Q: What chemical problem does this site on the bacterial small ribosomal subunit protein bS16 pose?

A: It mixes lysine- and arginine-rich loops with aromatic and aliphatic side chains on strands and helices. A binder has to accommodate both charged and greasy surfaces, while paying for any polar group it takes out of water. All structures and binding outcomes here are computed, not measured.

Q: The target sequence is: MPVKIRLQRHGKKGKPFYWIVAADSRSKRDGKYLDKIGTYNPNTNPATINLDVDSAVQWLENGAQPTDTARAILGYKGAMLKRHLKGGVKKGAFTEEQMEEKFNAWLEEKEGKIANKASGLSKEEDKKAAEALAAEKAVNEARIAANTPEPEAPAEEEAPAAEASSEEE

The starting minibinder, our first parent sequence, is: QTERERQIEAFQEHEAEVDEAFEDMEDEEEEELEAARDALGLVQFRFFFGEDYDGPEPLTLEEALAQMDAIVEAVRAAR

Computed backbone of the complex, before any changes:
Amino acid sequence: MPVKIRLQRHGKKGKPFYWIVAADSRSKRDGKYLDKIGTYNPNTNPATINLDVDSAVQWLENGAQPTDTARAILGYKGAMLKRHLKGGVKKGAFTEEQMEEKFNAWLEEKEGKIANKASGLSKEEDKKAAEALAAEKAVNEARIAANTPEPEAPAEEEAPAAEASSEEE
Amino acid sequence: QTERERQIEAFQEHEAEVDEAFEDMEDEEEEELEAARDALGLVQFRFFFGEDYDGPEPLTLEEALAQMDAIVEAVRAAR
Repeated sequence: MPVKIRLQRHGKKGKPFYWIVAADSRSKRDGKYLDKIGTYNPNTNPATINLDVDSAVQWLENGAQPTDTARAILGYKGAMLKRHLKGGVKKGAFTEEQMEEKFNAWLEEKEGKIANKASGLSKEEDKKAAEALAAEKAVNEARIAANTPEPEAPAEEEAPAAEASSEEE
Repeated sequence: QTERERQIEAFQEHEAEVDEAFEDMEDEEEEELEAARDALGLVQFRFFFGEDYDGPEPLTLEEALAQMDAIVEAVRAAR
């Protein structure tokens, strides 16, 4: 029997919430399914997608055919990439650990892009500013930590004791 | 951002109207309704995520609204 990966509608009238499911192609859209592999909530800003990537890859390897929307979601969450990377492991091009490292690197880059778009602001300017600030802060903190002698610890202990009597709760 | 937030709000308002139109038709399960629902989902995906992904080309707000209307009209014409 052909299996499809498709969206199954749930939620309230006018406020749809979707389950991403593997189901027999002859089953009703919102009826019986074989496995639930994720959710899609278009009512949030930005819209939220949760996917069990490993389950999706297994269904794809078993011949499940995604609908156009499901295929786009699977690509967006990395299921198509991970399936491709598993092919590389099977060929001996790299190990499963290397596959997971490659996939996780992709996820981290993707999550950065998603966070920038979620703000709705000038995403490139905000991302550049945040990266520049974070890099500058990390360098400054490392420089301070590397160059700060431990003698400063006594001064910190003195400050708490001296100030406790001047402020009441 | 204000402009993008306004676009998303406009999309979501129109999508809710389209969703209600489809709910009125869903008492009769048909392959055309399933295909139309998937097409609507793809429009939604292209509008929200298209620029951040190598898949289907992104849609502007105007394009997304027009495509949702075209899908609804095609289903109504088939019935």

What does the binder mutant E26A/Y53W do?

A: It is predicted to bind about as well as the parent sequence, and is not kept. Loop position 26 makes no lasting contact with either side chain. At 53, just past helix 2, tryptophan rests on the target's A72 and Y76 as tyrosine does, so the larger ring finds no new partner.

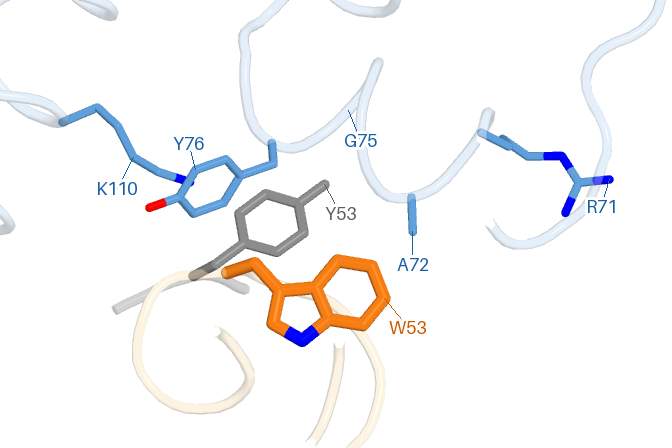
Y53W near the target's A72 and Y76, with the old side chain gray, the new one orange and target residues blue. Dashes in these pictures mark polar contacts in a single prediction; the discussion ignores those that don't recur across predictions.

Q: What about E34D, in helix 2?

A: Predicted binding hardly moves, so E34 stays. The shorter acid loses the salt bridge to the target's R6 and only grazes its R29. A new bridge from binder E30 to target K28 may compensate.

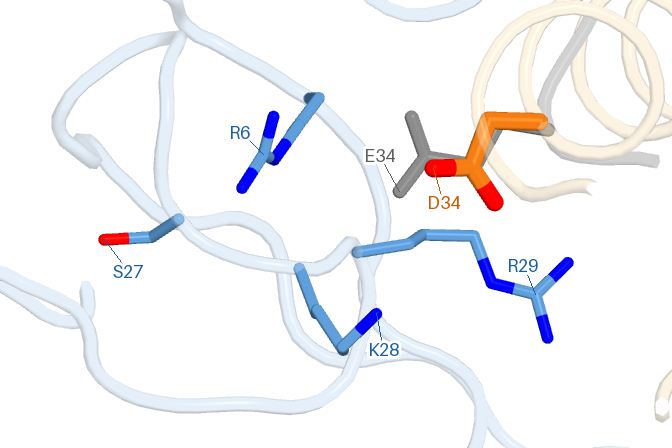
E34D beside the target's R6, K28 and R29.

Q: And reversing that charge with E34R?

A: Again the prediction is essentially unchanged, and the parent sequence stands. A salt bridge to the target's R6 becomes a close approach of two positive charges. Both substitutions suggest that this bridge contributes little, perhaps because water screens it.

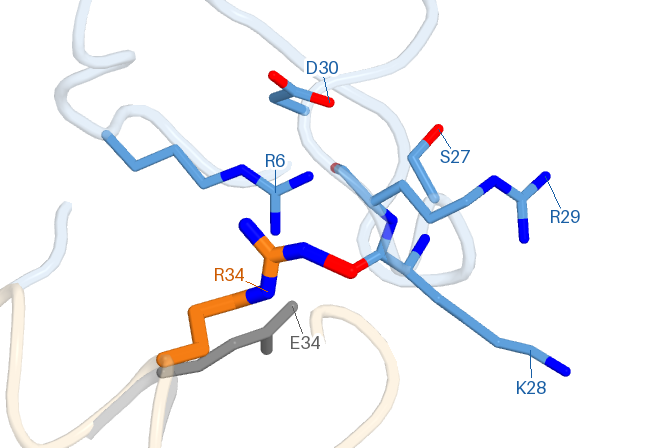
E34R near the target's R6 and R29, with the old binder overlaid on the new pose.

Q: How does E23W, in helix 1, fare?

A: This mutant is predicted to bind better and becomes the parent sequence. The glutamate has no stable partner, whereas tryptophan lies against the target's R9, K12 and K13. Their long carbon chains can cushion a ring while their charges stay wet, which plausibly explains the gain. Binder E5, I8 and Q12 also pick up contacts with the target loop from N43 to P46, though R37 and Q44 lose some packing.

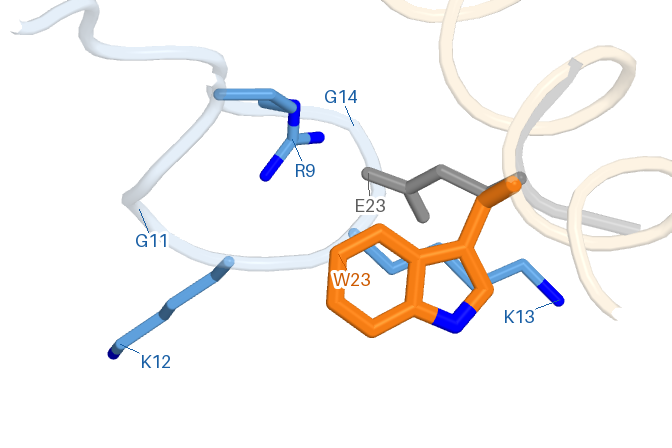
E23W with the target's R9, K12 and K13.

Q: What happens with E15M, in the same helix?

A: Better binding is predicted, and M15 is carried forward. Both side chains touch the target's P42, but methionine probably suits that nonpolar ring better than a carboxylate that must shed water. Binder R37 also regains target R29, and binder F45 reaches target I49.

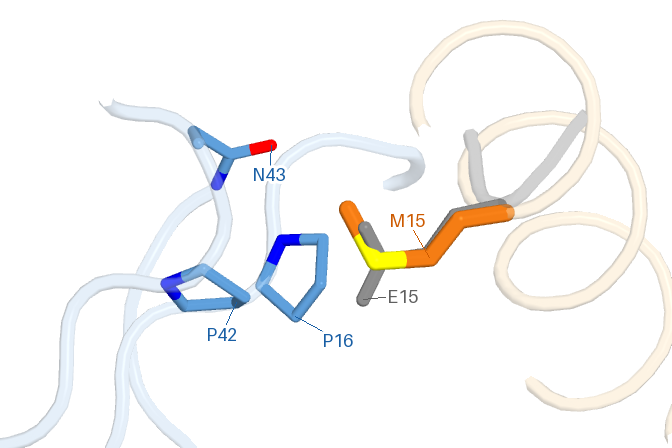
E15M near the target's P16, P42 and N43.

Q: And E28D, in the loop after helix 1?

A: It makes no real difference to predicted binding and is dropped. Glutamate only brushes the target's K28 and aspartate has no persistent contact, so there is little to lose.

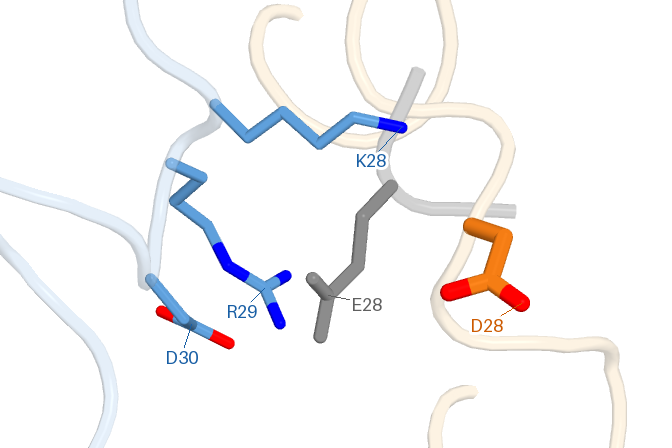
E28D near the target's K28 and R29.

Q: What does R37H/F49R do in helix 2?

A: The mutant is predicted to bind far worse and is discarded. H37 removes a positive charge near the target's R9 and R29 and hydrogen-bonds to R29. F49 sits among the target's Y40, A47, I49 and Y76; arginine loses the packing on Y40 and A47, although it hydrogen-bonds to Y76 and the A47 backbone. A charge in this greasy pocket is the likelier culprit, but the two substitutions are not separated.

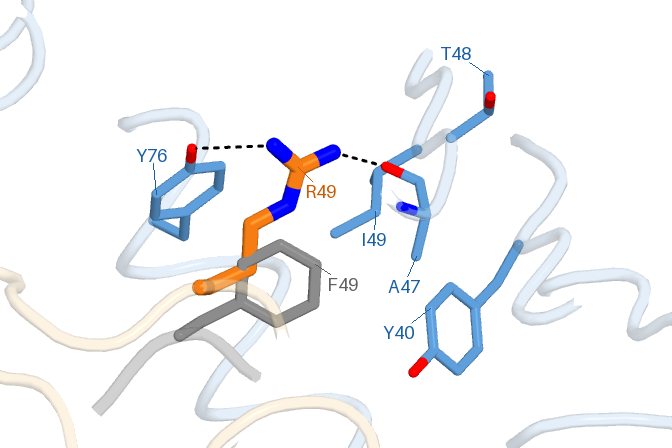
F49R among the target's Y40, A47, I49 and Y76.

Q: What about Q12F, in helix 1?

A: It is predicted to bind worse, so Q12 remains. Glutamine hydrogen-bonds to the target's backbone at P42 and T44. Phenylalanine leans on N43, T44 and N45 of that loop but cannot make those bonds, and binder E5 and I8 lose their hold nearby. The loop seems to need a polar partner here.

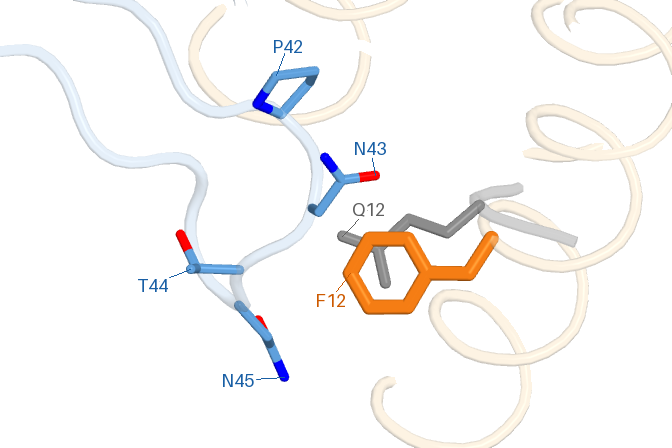
Q12F beside the target loop from P42 to N45.

Q: How does F49A fare?

A: Predicted binding is far worse, and the parent sequence keeps F49. Of the target's Y40, A47, I49 and Y76, alanine reaches only Y76, and the contacts from binder E5 and I8 vanish too. With no charge introduced, this points to the ring's filling of the pocket as important in itself.

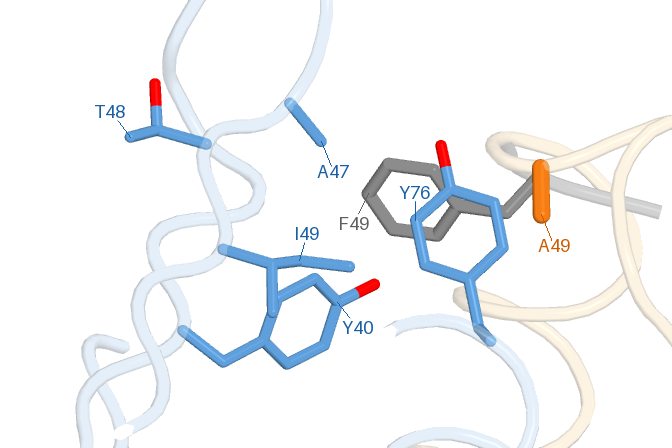
F49A with the target's Y40, A47, I49 and Y76.

Q: And D52L, at the end of helix 2?

A: The mutant is predicted to bind better and takes over as the parent sequence. Aspartate forms a salt bridge with the target's K117; leucine gives that up and nestles against the target's I114. Covering nonpolar surface is apparently worth more here than the ion pair. Binder R37 also trades packing on target R29 for a hydrogen bond to target Y18.

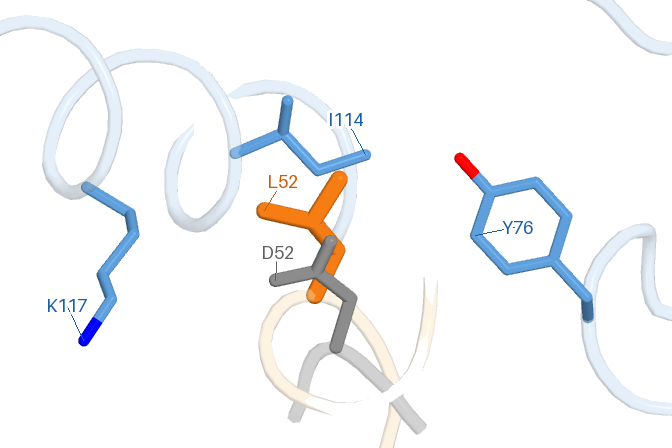
D52L near the target's I114 and K117.

Q: What does W23E do on this background?

A: It is predicted to bind far worse, and W23 is retained. Glutamate now forms a salt bridge with the target's K13, but the ring's packing across R9, K12 and K13 is gone, as are contacts from binder E5 and I8. Even on this basic patch, a broad ring seems to outweigh an opposite charge.

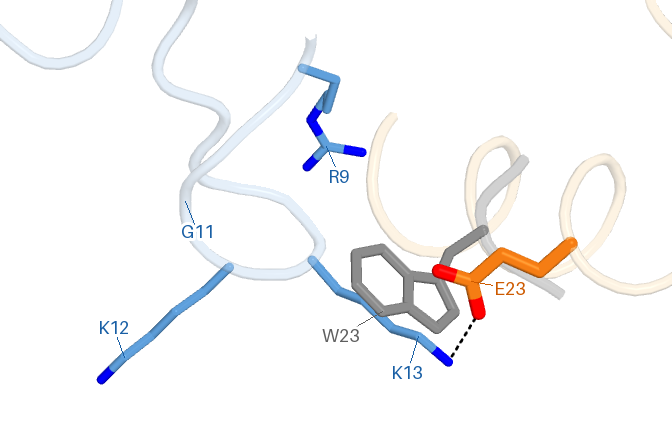
W23E with the target's R9, K12 and K13.

Q: What about D38E, in helix 2?

A: Worse binding is predicted, so the parent sequence is unchanged. Aspartate hydrogen-bonds to the target's T67 and T69 and to the backbone of D68 and T69. Glutamate keeps those bonds and eases the charge clash with D68, but loses packing on T69, while binder R37 lets go of target Y18. The longer chain may fit less snugly, though these small shifts do not clearly explain the result.

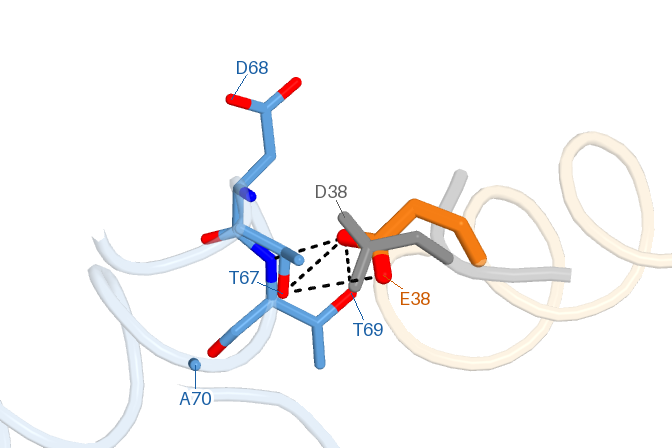
D38E beside the target's T67, D68 and T69.

Q: And D38E/G41L, both in helix 2?

A: The pair is predicted to bind better, and both substitutions enter the parent sequence. G41 scarcely meets the target's T69, whereas leucine reaches its L7, Y18 and T69. E38 now hydrogen-bonds only to T69. Since D38E alone is unfavorable, the gain probably comes from leucine filling the space that glycine leaves, although G41L is not examined by itself.

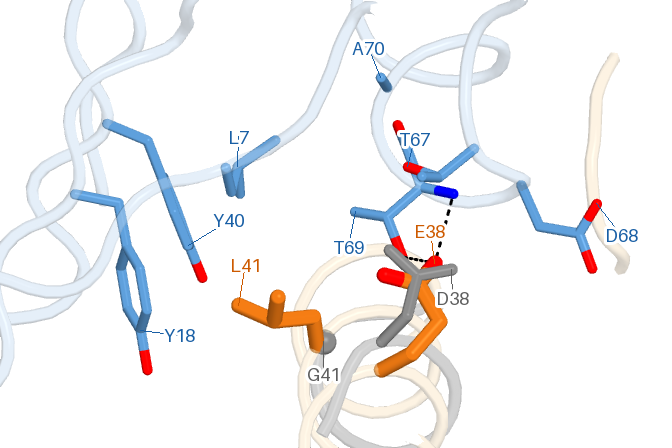
D38E/G41L with the target's L7, Y18, T67 and T69.

Q: How does F45L, one turn further along, fare?

A: Predicted binding stays about level, and F45 is left in place. Phenylalanine contacts the target's A72, I73 and Y76. Leucine keeps I73, shifts toward Y40 and T69, and meets Y76 through a backbone hydrogen bond. Either hydrophobic shape seems acceptable.

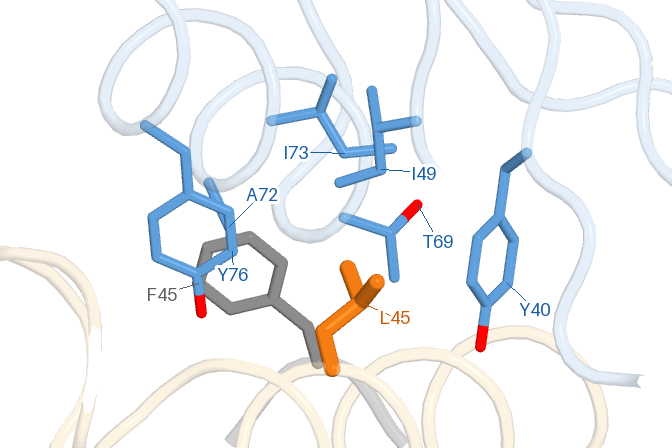
F45L among the target's Y40, T69, A72, I73 and Y76.

Q: What happens with D19N/F49W?

A: This mutant is predicted to bind worse and is set aside. In helix 1, asparagine still touches the target's G14 and P16 but loses aspartate's salt bridge to R9 and hydrogen bond to the G14 backbone. W49 keeps the pocket contacts, adds the target's T48 and hydrogen-bonds to Y76. The lost polar contacts could be responsible, but so could crowding by the bigger ring.

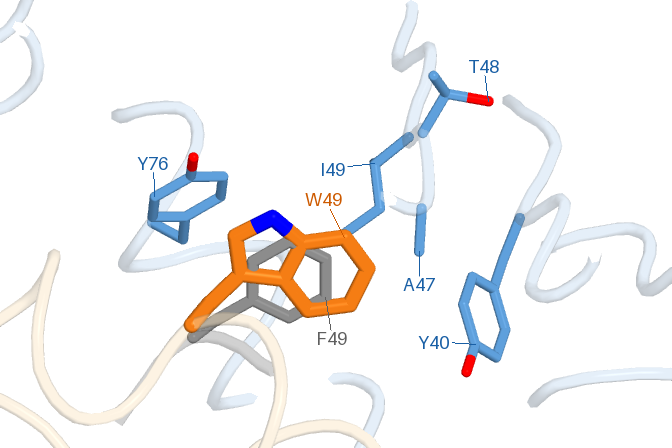
F49W among the target's Y40, A47, T48, I49 and Y76.

Q: And E20L, in helix 1?

A: No appreciable change in binding is predicted, so E20 stays. Both side chains lie along the target's K13 and G14, and leucine finds no additional surface to cover.

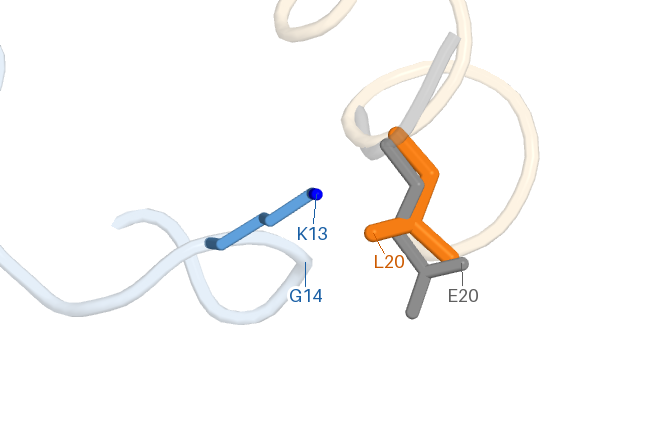
E20L next to the target's K13 and G14.

Q: What about Q67E, in helix 3?

A: The mutant is predicted to bind much like the parent sequence and is not adopted. Neither side chain engages the target, so the added charge has no evident partner.

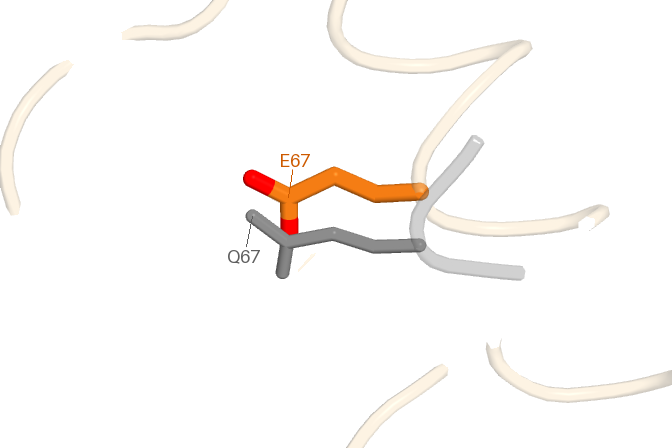
Q67E, with no target residue close enough to be drawn.

Q: Which design is best overall?

A: The one carrying E15M/E23W/D38E/G41L/D52L, which is predicted to bind far better than the starting design, with a confidently modelled interface.

Its sequence is: QTERERQIEAFQEHMAEVDEAFWDMEDEEEEELEAAREALLLVQFRFFFGELYDGPEPLTLEEALAQMDAIVEAVRAAR

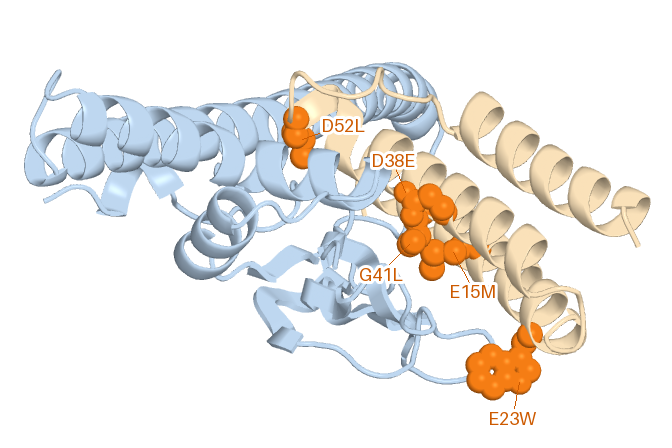
The final complex, with the target pale blue, the binder pale orange and side chains that differ from the start as orange spheres.

Q: So what does this target want from a binder?

A: The predictions favor nonpolar side chains wherever they have surface to cover. On helix 2, that means phenylalanine at 49 in the pocket of target Y40, A47, I49 and Y76, phenylalanine or leucine at 45, leucine at 41 against target L7 and Y18, and leucine at 52 against target I114. On helix 1, they favor tryptophan at 23 across target R9, K12 and K13, and methionine at 15 on target P42.

Polar groups appear most useful where they meet the target's backbone: glutamine at 12, an acid at 38 and, less certainly, aspartate at 19. The predictions argue against shrinking 49 and probably against charging it, against an acid at 23 or phenylalanine at 12, and against lengthening 38 without also filling 41. Despite the many basic residues on the target, the salt bridges from binder positions 34 and 52 appear dispensable.